# Binder swaps against integration host factor subunit beta

The target is integration host factor subunit beta from Spirochaetota, possibly a single domain of it.

Target sequence: MTLNSLIDKIYQRLFERIKKHEIRWILNFVIEETRAALCAGEEVKLQNLGTFRLNYRKGKKVRHPATGKIHSPPPHHAVCFIPAGSLKKIVRNYKKI

Starting minibinder sequence: MSEEDKEEEKKVVRLLKIAYVIVDEEEEILKELDKKSKSEIAKTLIKAAKSAIKLIKYLLKNPDISNKEYRRNFAIAMAMFLILVVLVDELENQ

Structure prediction before any mutation:
Amino acid sequence: MTLNSLIDKIYQRLFERIKKHEIRWILNFVIEETRAALCAGEEVKLQNLGTFRLNYRKGKKVRHPATGKIHSPPPHHAVCFIPAGSLKKIVRNYKKI
Amino acid sequence: MSEEDKEEEKKVVRLLKIAYVIVDEEEEILKELDKKSKSEIAKTLIKAAKSAIKLIKYLLKNPDISNKEYRRNFAIAMAMFLILVVLVDELENQ
């Protein structure tokens, strides 16, 4: 599912009552607010979905497949998503049909 | 007032008028789906959609269109509502 496909689904679901550029503007608020909060080191909690946050990571030692030499990449921050408990339960029992 | 603020206010005015109608329609649909649904996923999404509807109703009742924070909160609430409605619809159309 892409942003454009989501816009199209909302547009059709609401019988074209909201223009596509208005739907995009609405959705961009969630995207931009999430990006801005993460760049500032803040959490983004979305009720019933989960929480986005930054976690500090130390690089794991990695063996180079061609040379066999071991490297340790520099430490960095990574974006992590922590699912809400209700979402975890649903996903854990997912069965592809 | 900036031209960007004027453009946002126009969008919010139009969207408030549409939300007045859509929110009541979707709340009724969600009530019926909640009665019929046997899916835990659908019930969770319906609960979240009802929470988004409560927020939108508060914003409709207490408009403050010239306030940038109001417009932001309204857009976010509408985004959550519209996404959840689509997800519920997709689950119930399987």
């Amino acid at each position: 599912m892409t942003l454009n496909s989501l816009i199209d689904k909302i547009y059709q679901r609401l019988f074209e009552r909201i223009k596509k550029h208005e739907i995009r503007w609405i959705l961009n608020f969630v995207i931009e607010e999430t990006r801005a909060a993460l760049c500032a080191g803040e959490e983004v909690k979305l009720q019933n979905l989960g929480t986005f946050r930054l976690n500090y990571r130390k690089g794991k030692k990695v063996r180079h497949p061609a040379t066999g030499k071991i490297h340790s990449p520099p430490p960095h921050h990574a974006v992590c998503f922590i699912p809400a408990g209700s979402l975890k339960k649903i996903v854990r029992n997912y069965k592809k049909i | 007032m900036s031209e960007e603020d004027k453009e946002e206010e126009k969008k919010v005015v139009r969207l408030l008028k549409i939300a007045y109608v859509i929110v009541d329609e979707e709340e009724e649909i969600l009530k019926e789906l909640d009665k019929k649904s046997k899916s835990e996923i659908a019930k969770t999404l319906i609960k979240a959609a009802k929470s988004a509807i409560k927020l939108i109703k508060y914003l409709l009742k207490n408009p403050d269109i010239s306030n940038k924070e109001y417009r932001r909160n309204f857009a976010i609430a509408m985004a959550m509502f519209l996404i959840l409605v689509v997800l519920v619809d997709e689950l119930e159309n399987q």

No laboratory test stands behind this note: the structures and every effect on binding are computed by a model.

## Helix 1 and the far end of helix 3

The first design makes a single swap, V13A. With V13A in place, the binder plausibly binds the target about as well as before, so the starting sequence remains the working design. V13 sits on helix 1 and has no steady contact with the target, and neither does the alanine that replaces it. The one recorded difference is elsewhere, where binder V86 no longer packs against target R13. Trimming a side chain that does not face the target probably costs little.

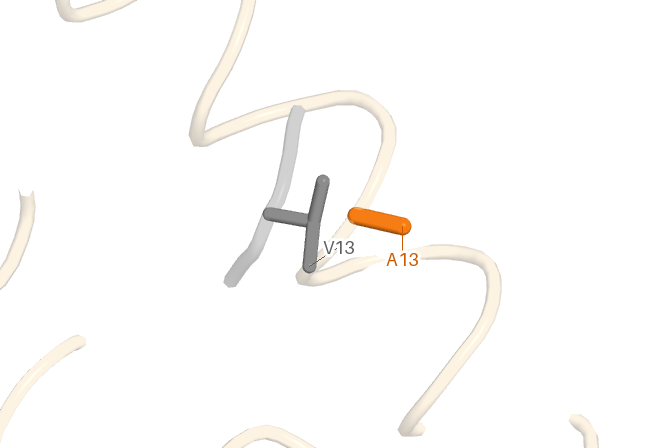
V13A on helix 1, with the old side chain in gray and the new one in orange; no target residue is close enough to be drawn. Each close-up shows one of several predicted models, with close polar atoms joined by dashes; the text goes by what most predictions agree on, which may be fewer bonds.

The next design carries V85W and E90Y together, both on helix 3. When the pair is introduced into the working design, predicted binding is greatly weakened, and neither swap is kept. Before the change, V85 packs against target R13, while E90 packs against target K9 and forms a salt bridge with it. Afterwards the model does not settle on a trustworthy arrangement, so the new contacts cannot be read. Tyrosine has no negative charge to offer K9, which may be part of the cost, but the two swaps are not separated here.

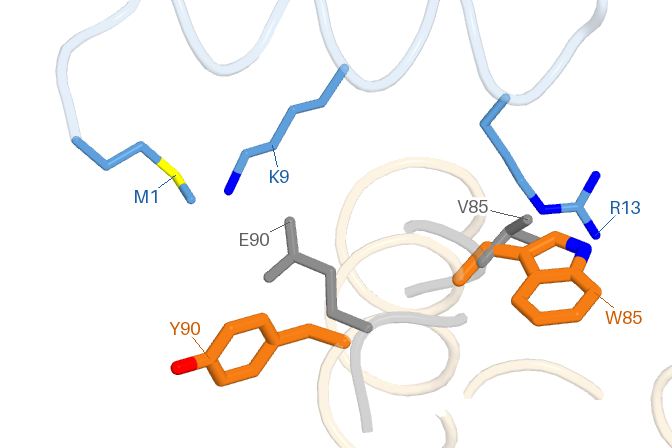
V85W and E90Y on helix 3, beside target residues M1, K9 and R13.

## Helix 2 beside the Q47–N48 loop

S51N changes one polar residue of helix 2 for a slightly larger one. With it, the complex is predicted to be no different, and the working design stands. S51 has no steady contact with the target; N51 only grazes target Q47, which lies in a loop. Binder V86 again loses its packing on target R13. A polar side chain exchanged for another polar one at the edge of a loop probably changes little.

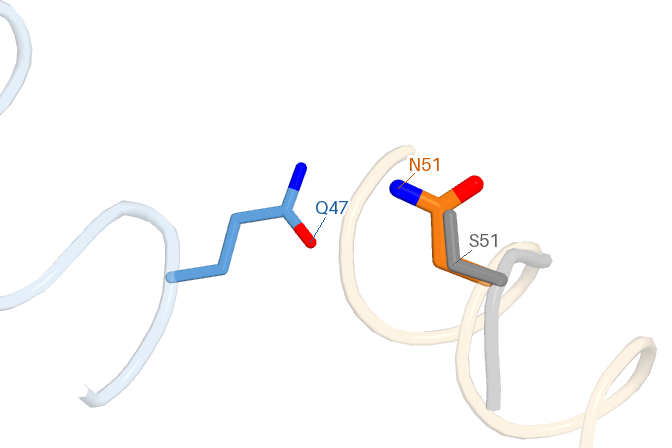
S51N on helix 2, with target residue Q47.

A48Y, also on helix 2, is tried together with V85Y on helix 3. The predicted change in binding is a decrease, so both are dropped. A48 lightly touches target N48, and Y48 lightly touches target Q47 instead. At position 85, tyrosine keeps the packing on target R13 and adds a hydrogen bond to it. Even so, binder I22 loses its packing on target L14, and binder E26 loses its salt bridge with target R13. That lost charge pairing may outweigh the new hydrogen bond, though the design cannot say which tyrosine is responsible.

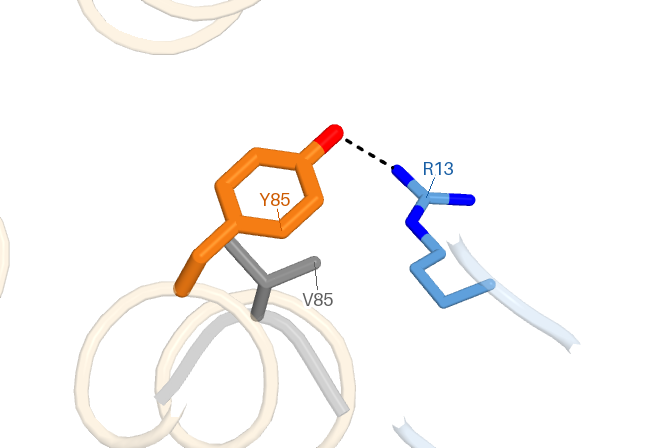
V85Y on helix 3, with target residue R13.

## The W25 face of helix 1

The following design combines K11M on helix 1 with I65V in a loop. With both in place, the binder plausibly binds the target better, and this pair becomes part of the working design. K11 packs against target W25; M11 still does, and also reaches target E22. Position 65 has no steady target contact before or after. Nearby, binder E8 gains packing on target F29, and binder E26 gains a salt bridge with target R17. An uncharged, greasy side chain likely suits the aromatic face of W25 better than lysine does, although I65V was not tested apart from it.

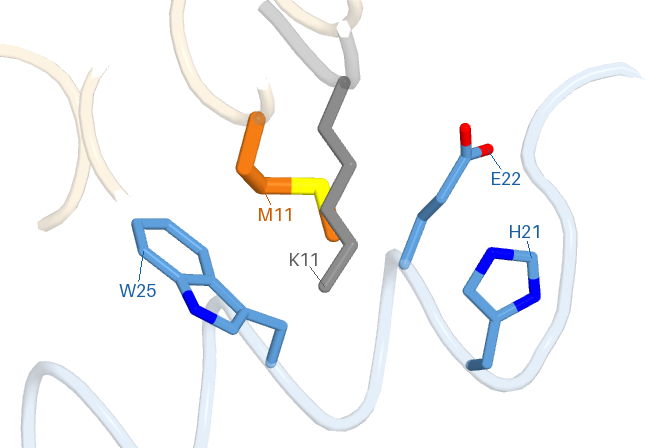
K11M on helix 1, with target residues H21, E22 and W25.

I18V and V85L are then introduced together. Predicted binding is left essentially unchanged, and the working design keeps I18 and V85. On helix 1, valine packs against target I18 just as the isoleucine did. On helix 3, V85 packs against target R13, whereas L85 only brushes R13 and L14. Small gains and losses are scattered around them, including lost packing between binder V12 and target W25. All four side chains are hydrophobic, which may explain why the pair is tolerated, but one swap could be masking the other.

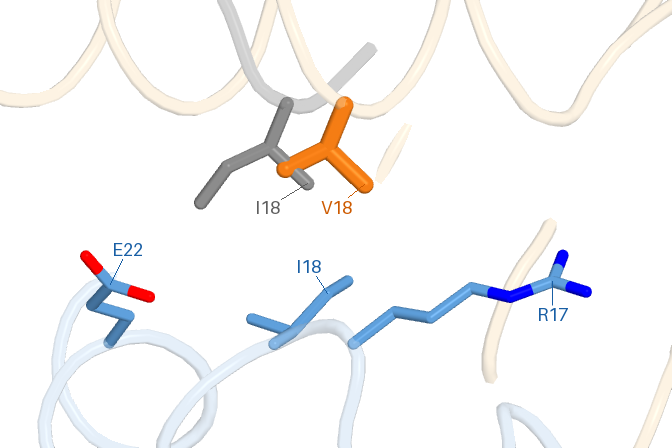
I18V on helix 1, with target residues R17, I18 and E22.

## The hydrophobic middle of helix 3

Now I41A on helix 2 is paired with L82N on helix 3. The complex is predicted to be weaker with both, and neither is carried forward. A41 still packs against target I90, as I41 did. L82 packs against target I10, L14 and I18, and N82 keeps only I10. Asparagine is polar and is probably a poor replacement for leucine among these greasy target residues. The shorter side chain at 41 may also contribute, since the two were changed together.

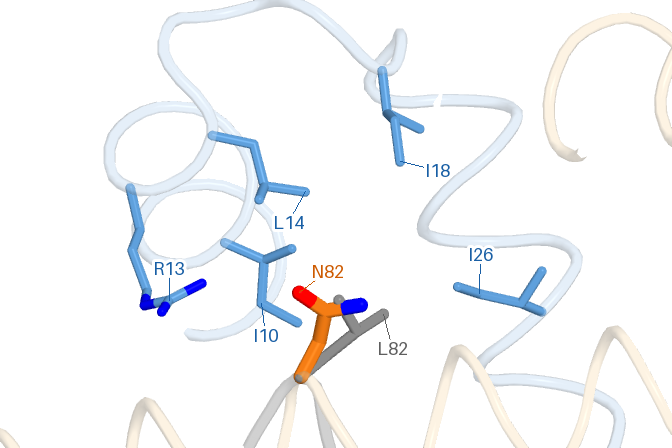
L82N on helix 3, with target residues I10, R13, L14, I18 and I26.

E8S on helix 1 and A79E on helix 3 come next as a pair. The predicted change in binding is again a decrease, and the working design is unaltered. E8 packs against target W25 and F29, while S8 merely grazes them. A79 lightly touches target I26, L27 and V30; E79 packs more firmly on L27 and V30. More contact is not necessarily better contact: a charged side chain laid against hydrophobic ones likely pays a price. How much of the loss belongs to E8S remains open.

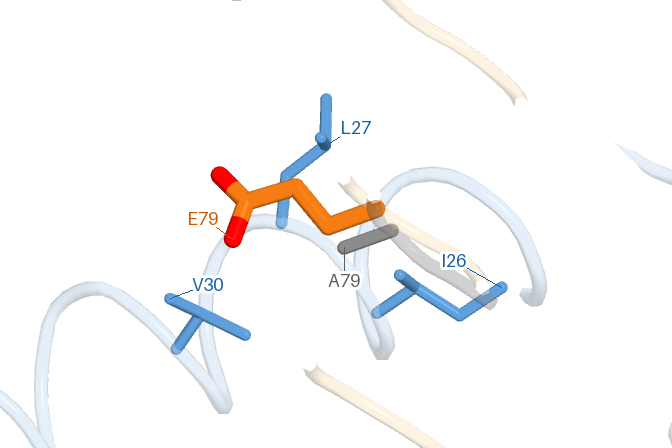
A79E on helix 3, with target residues I26, L27 and V30.

## Helix 1 from V12 to E26

V12I is a lone swap on helix 1. With it, the binder plausibly binds the target about equally well, and V12 is retained. Both the valine and the isoleucine pack against target W25. On helix 3, binder A75 gains packing on target I26, while binder R72 loses its packing on target F29. The two side chains are alike in character, and the extra size brings no clear predicted benefit.

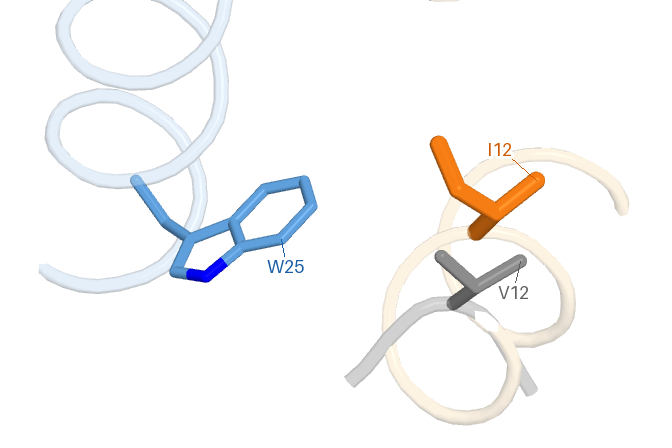
V12I on helix 1, with target residue W25.

E26N, near the end of helix 1, is also tested alone. When it enters the working design, predicted binding is weakened, so E26 stays. The glutamate forms salt bridges with target R13 and R17 and packs against target L14. The asparagine keeps only a hydrogen bond to R13. It is similar in shape but carries no charge, and losing the negative charge between two arginines is the likeliest reason for the drop.

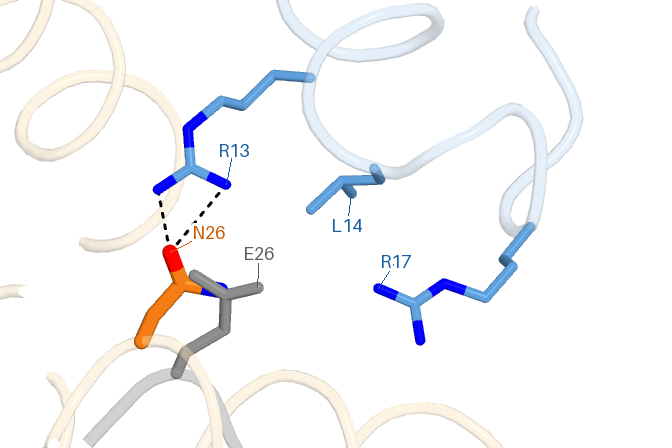
E26N on helix 1, with target residues R13, L14 and R17.

R14H on helix 1 is combined with N67S in a loop. The complex is predicted to be tighter, and both swaps join K11M and I65V in the working design. R14 holds a salt bridge with target E22; H14 instead forms a hydrogen bond to E22 and packs against it. Position 67 has no steady target contact in either version. Elsewhere, binder R72 gains a salt bridge with target E33. Histidine evidently can still pair with E22, but the contacts do not show why it should do better than arginine, or whether N67S helps.

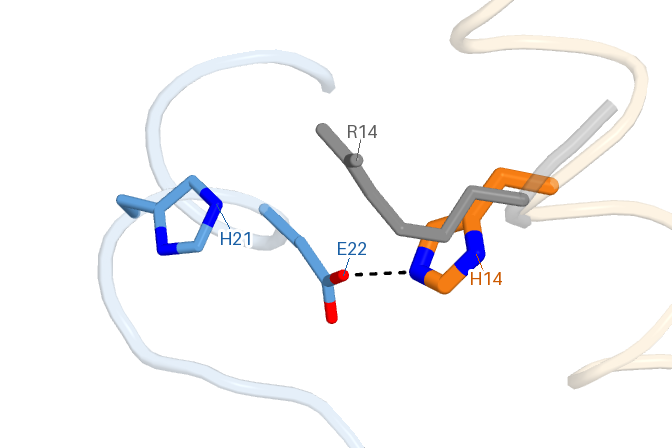
R14H on helix 1, with target residues H21 and E22.

## Helix 3 from A75 to E90

A75V and M78E are made together. The predicted change in binding is a decrease, and both are set aside. V75 widens the contact at its position, from target F29 alone to W25, I26 and F29. M78 packs against target I26, but E78 only skims I18 and I26. Binder E26 also loses its salt bridge with target R13. Placing a charge where methionine met a hydrophobic residue is a plausible cause, though the bulkier side chain at 75 cannot be cleared.

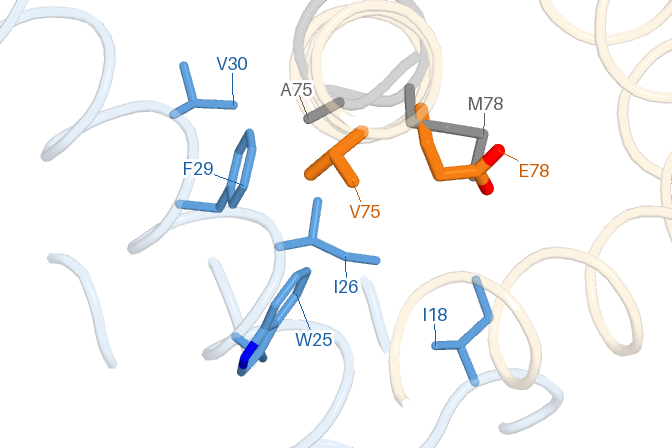
A75V and M78E on helix 3, with target residues I18, W25, I26, F29 and V30.

V86I is tested on its own. With it, the binder plausibly binds the target worse, and V86 is kept. Valine packs against target K9, I10 and R13; isoleucine holds all of these and adds L6. Its neighbours fare less well, as binder L82 loses packing on target L14 and binder E90 loses packing on target K9. The added bulk may disturb them, but the contacts do not fully explain the result.

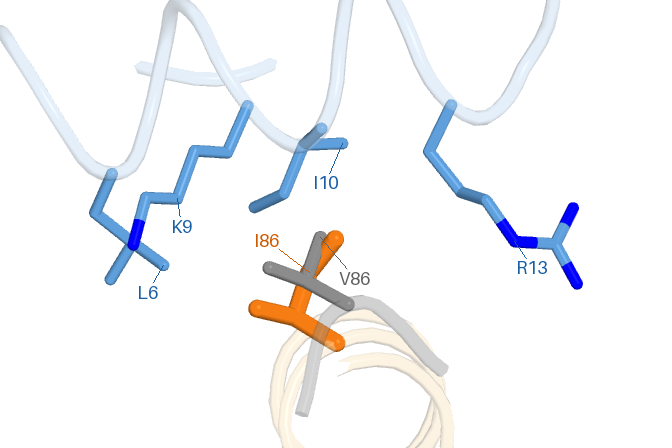
V86I on helix 3, with target residues L6, K9, I10 and R13.

M11A on helix 1 and E90A on helix 3 are then combined. Predicted binding is greatly weakened, and M11 and E90 both remain. A11 still packs against target W25, with a much smaller side chain. A90 has no steady target contact, so the packing and the salt bridge with target K9 are gone. Binder K68 also loses its salt bridge with target E33. Removing the negative charge opposite K9 probably hurts, but the shares of the two swaps cannot be told apart.

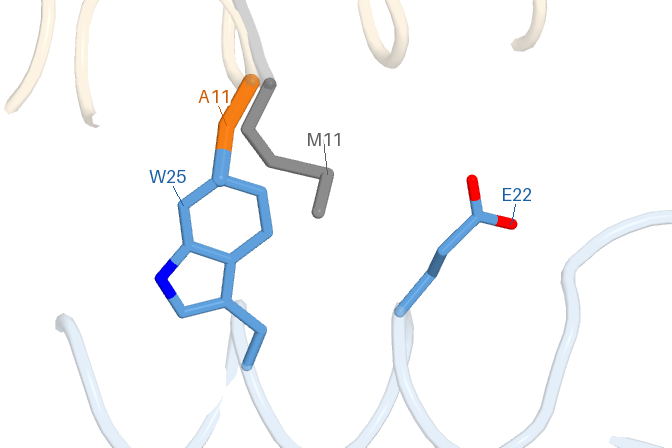
M11A on helix 1, with target residues E22 and W25.

## F74 and V21

F74A is a single swap on helix 3. The complex is predicted to be tighter, and A74 enters the working design. F74 has no steady contact with the target, whereas A74 packs against target F29. The binder also settles differently on the target: L15 gains packing on target E22, and T44 gains packing on target L87, while E8 loses its contact with F29. A smaller side chain may let helix 3 sit differently, though the shift makes it hard to credit any single contact.

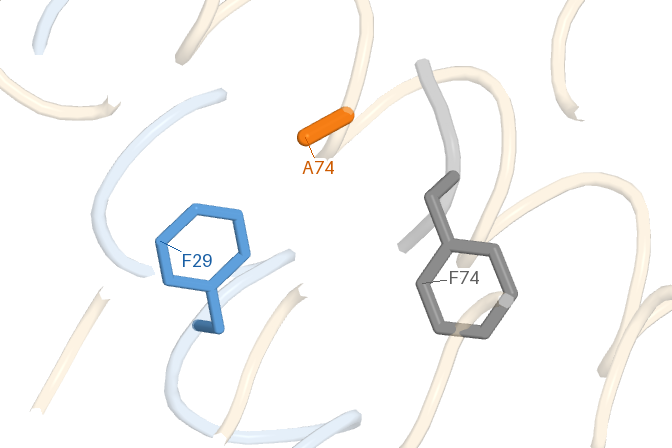
F74A on helix 3, with target residue F29.

V21Q, on helix 1, puts a polar side chain in place of a hydrophobic one. The predicted change in binding is none to speak of, and V21 stays. Both residues only lightly touch target R17. With so little contact at stake, the change in polarity appears to matter little.

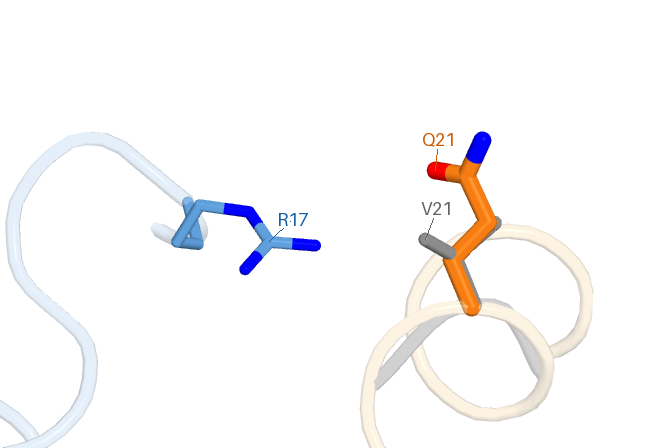
V21Q on helix 1, with target residue R17.

The best design overall is therefore the one carrying K11M, I65V, R14H, N67S and F74A, and it is predicted to bind far better than the starting sequence.

Final binder sequence: MSEEDKEEEKMVVHLLKIAYVIVDEEEEILKELDKKSKSEIAKTLIKAAKSAIKLIKYLLKNPDVSSKEYRRNAAIAMAMFLILVVLVDELENQ

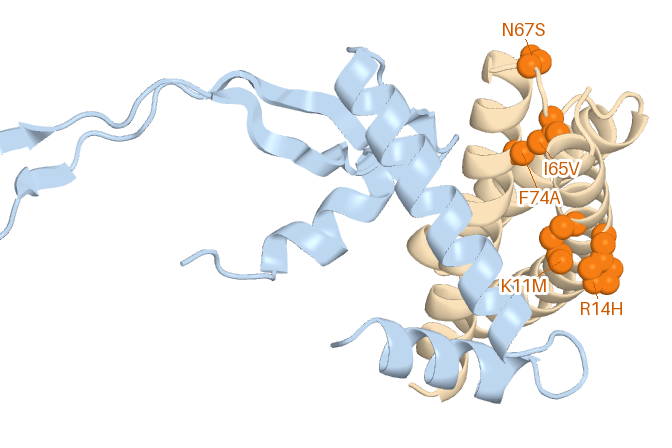
The whole final complex, with the target in pale blue, the binder in pale orange and the side chains that differ from the start as orange spheres.

## What this target wants from a binder

The predictions favor a binder whose helices 1 and 3 lay hydrophobic side chains over the target's own greasy surface. On helix 1, positions 11, 12 and 15 meet target W25. Methionine at 11 appears in a better design, while V12 and I12 are predicted to be equivalent. On helix 3, positions 78, 79 and 82 face target residues such as I26, L27 and V30. Polar or charged replacements there accompany weaker predictions, always alongside a second swap. Position 74 favors a small side chain, a result seen in isolation.

Around this surface lies a charged rim. Target K9, R13 and R17 call for acidic partners, supplied by binder E25, E26, D89 and E90. The case is clearest for E26, where losing the charge alone weakens predicted binding. Both designs that replace E90 do far worse, but each carries another swap. Target E22 accepts histidine at binder position 14, and target E33 and E42 are met by basic residues on helix 3.

The predictions advise against charges over the hydrophobic patch, against giving up the acids that face K9 and R13, and against assuming that more contact means better binding: V86I reaches further and still fares worse. Aromatic residues at 85 appear only in weaker designs, though never alone. Positions 13, 21 and 51, which touch the target lightly or not at all, look more forgiving of the swaps tried.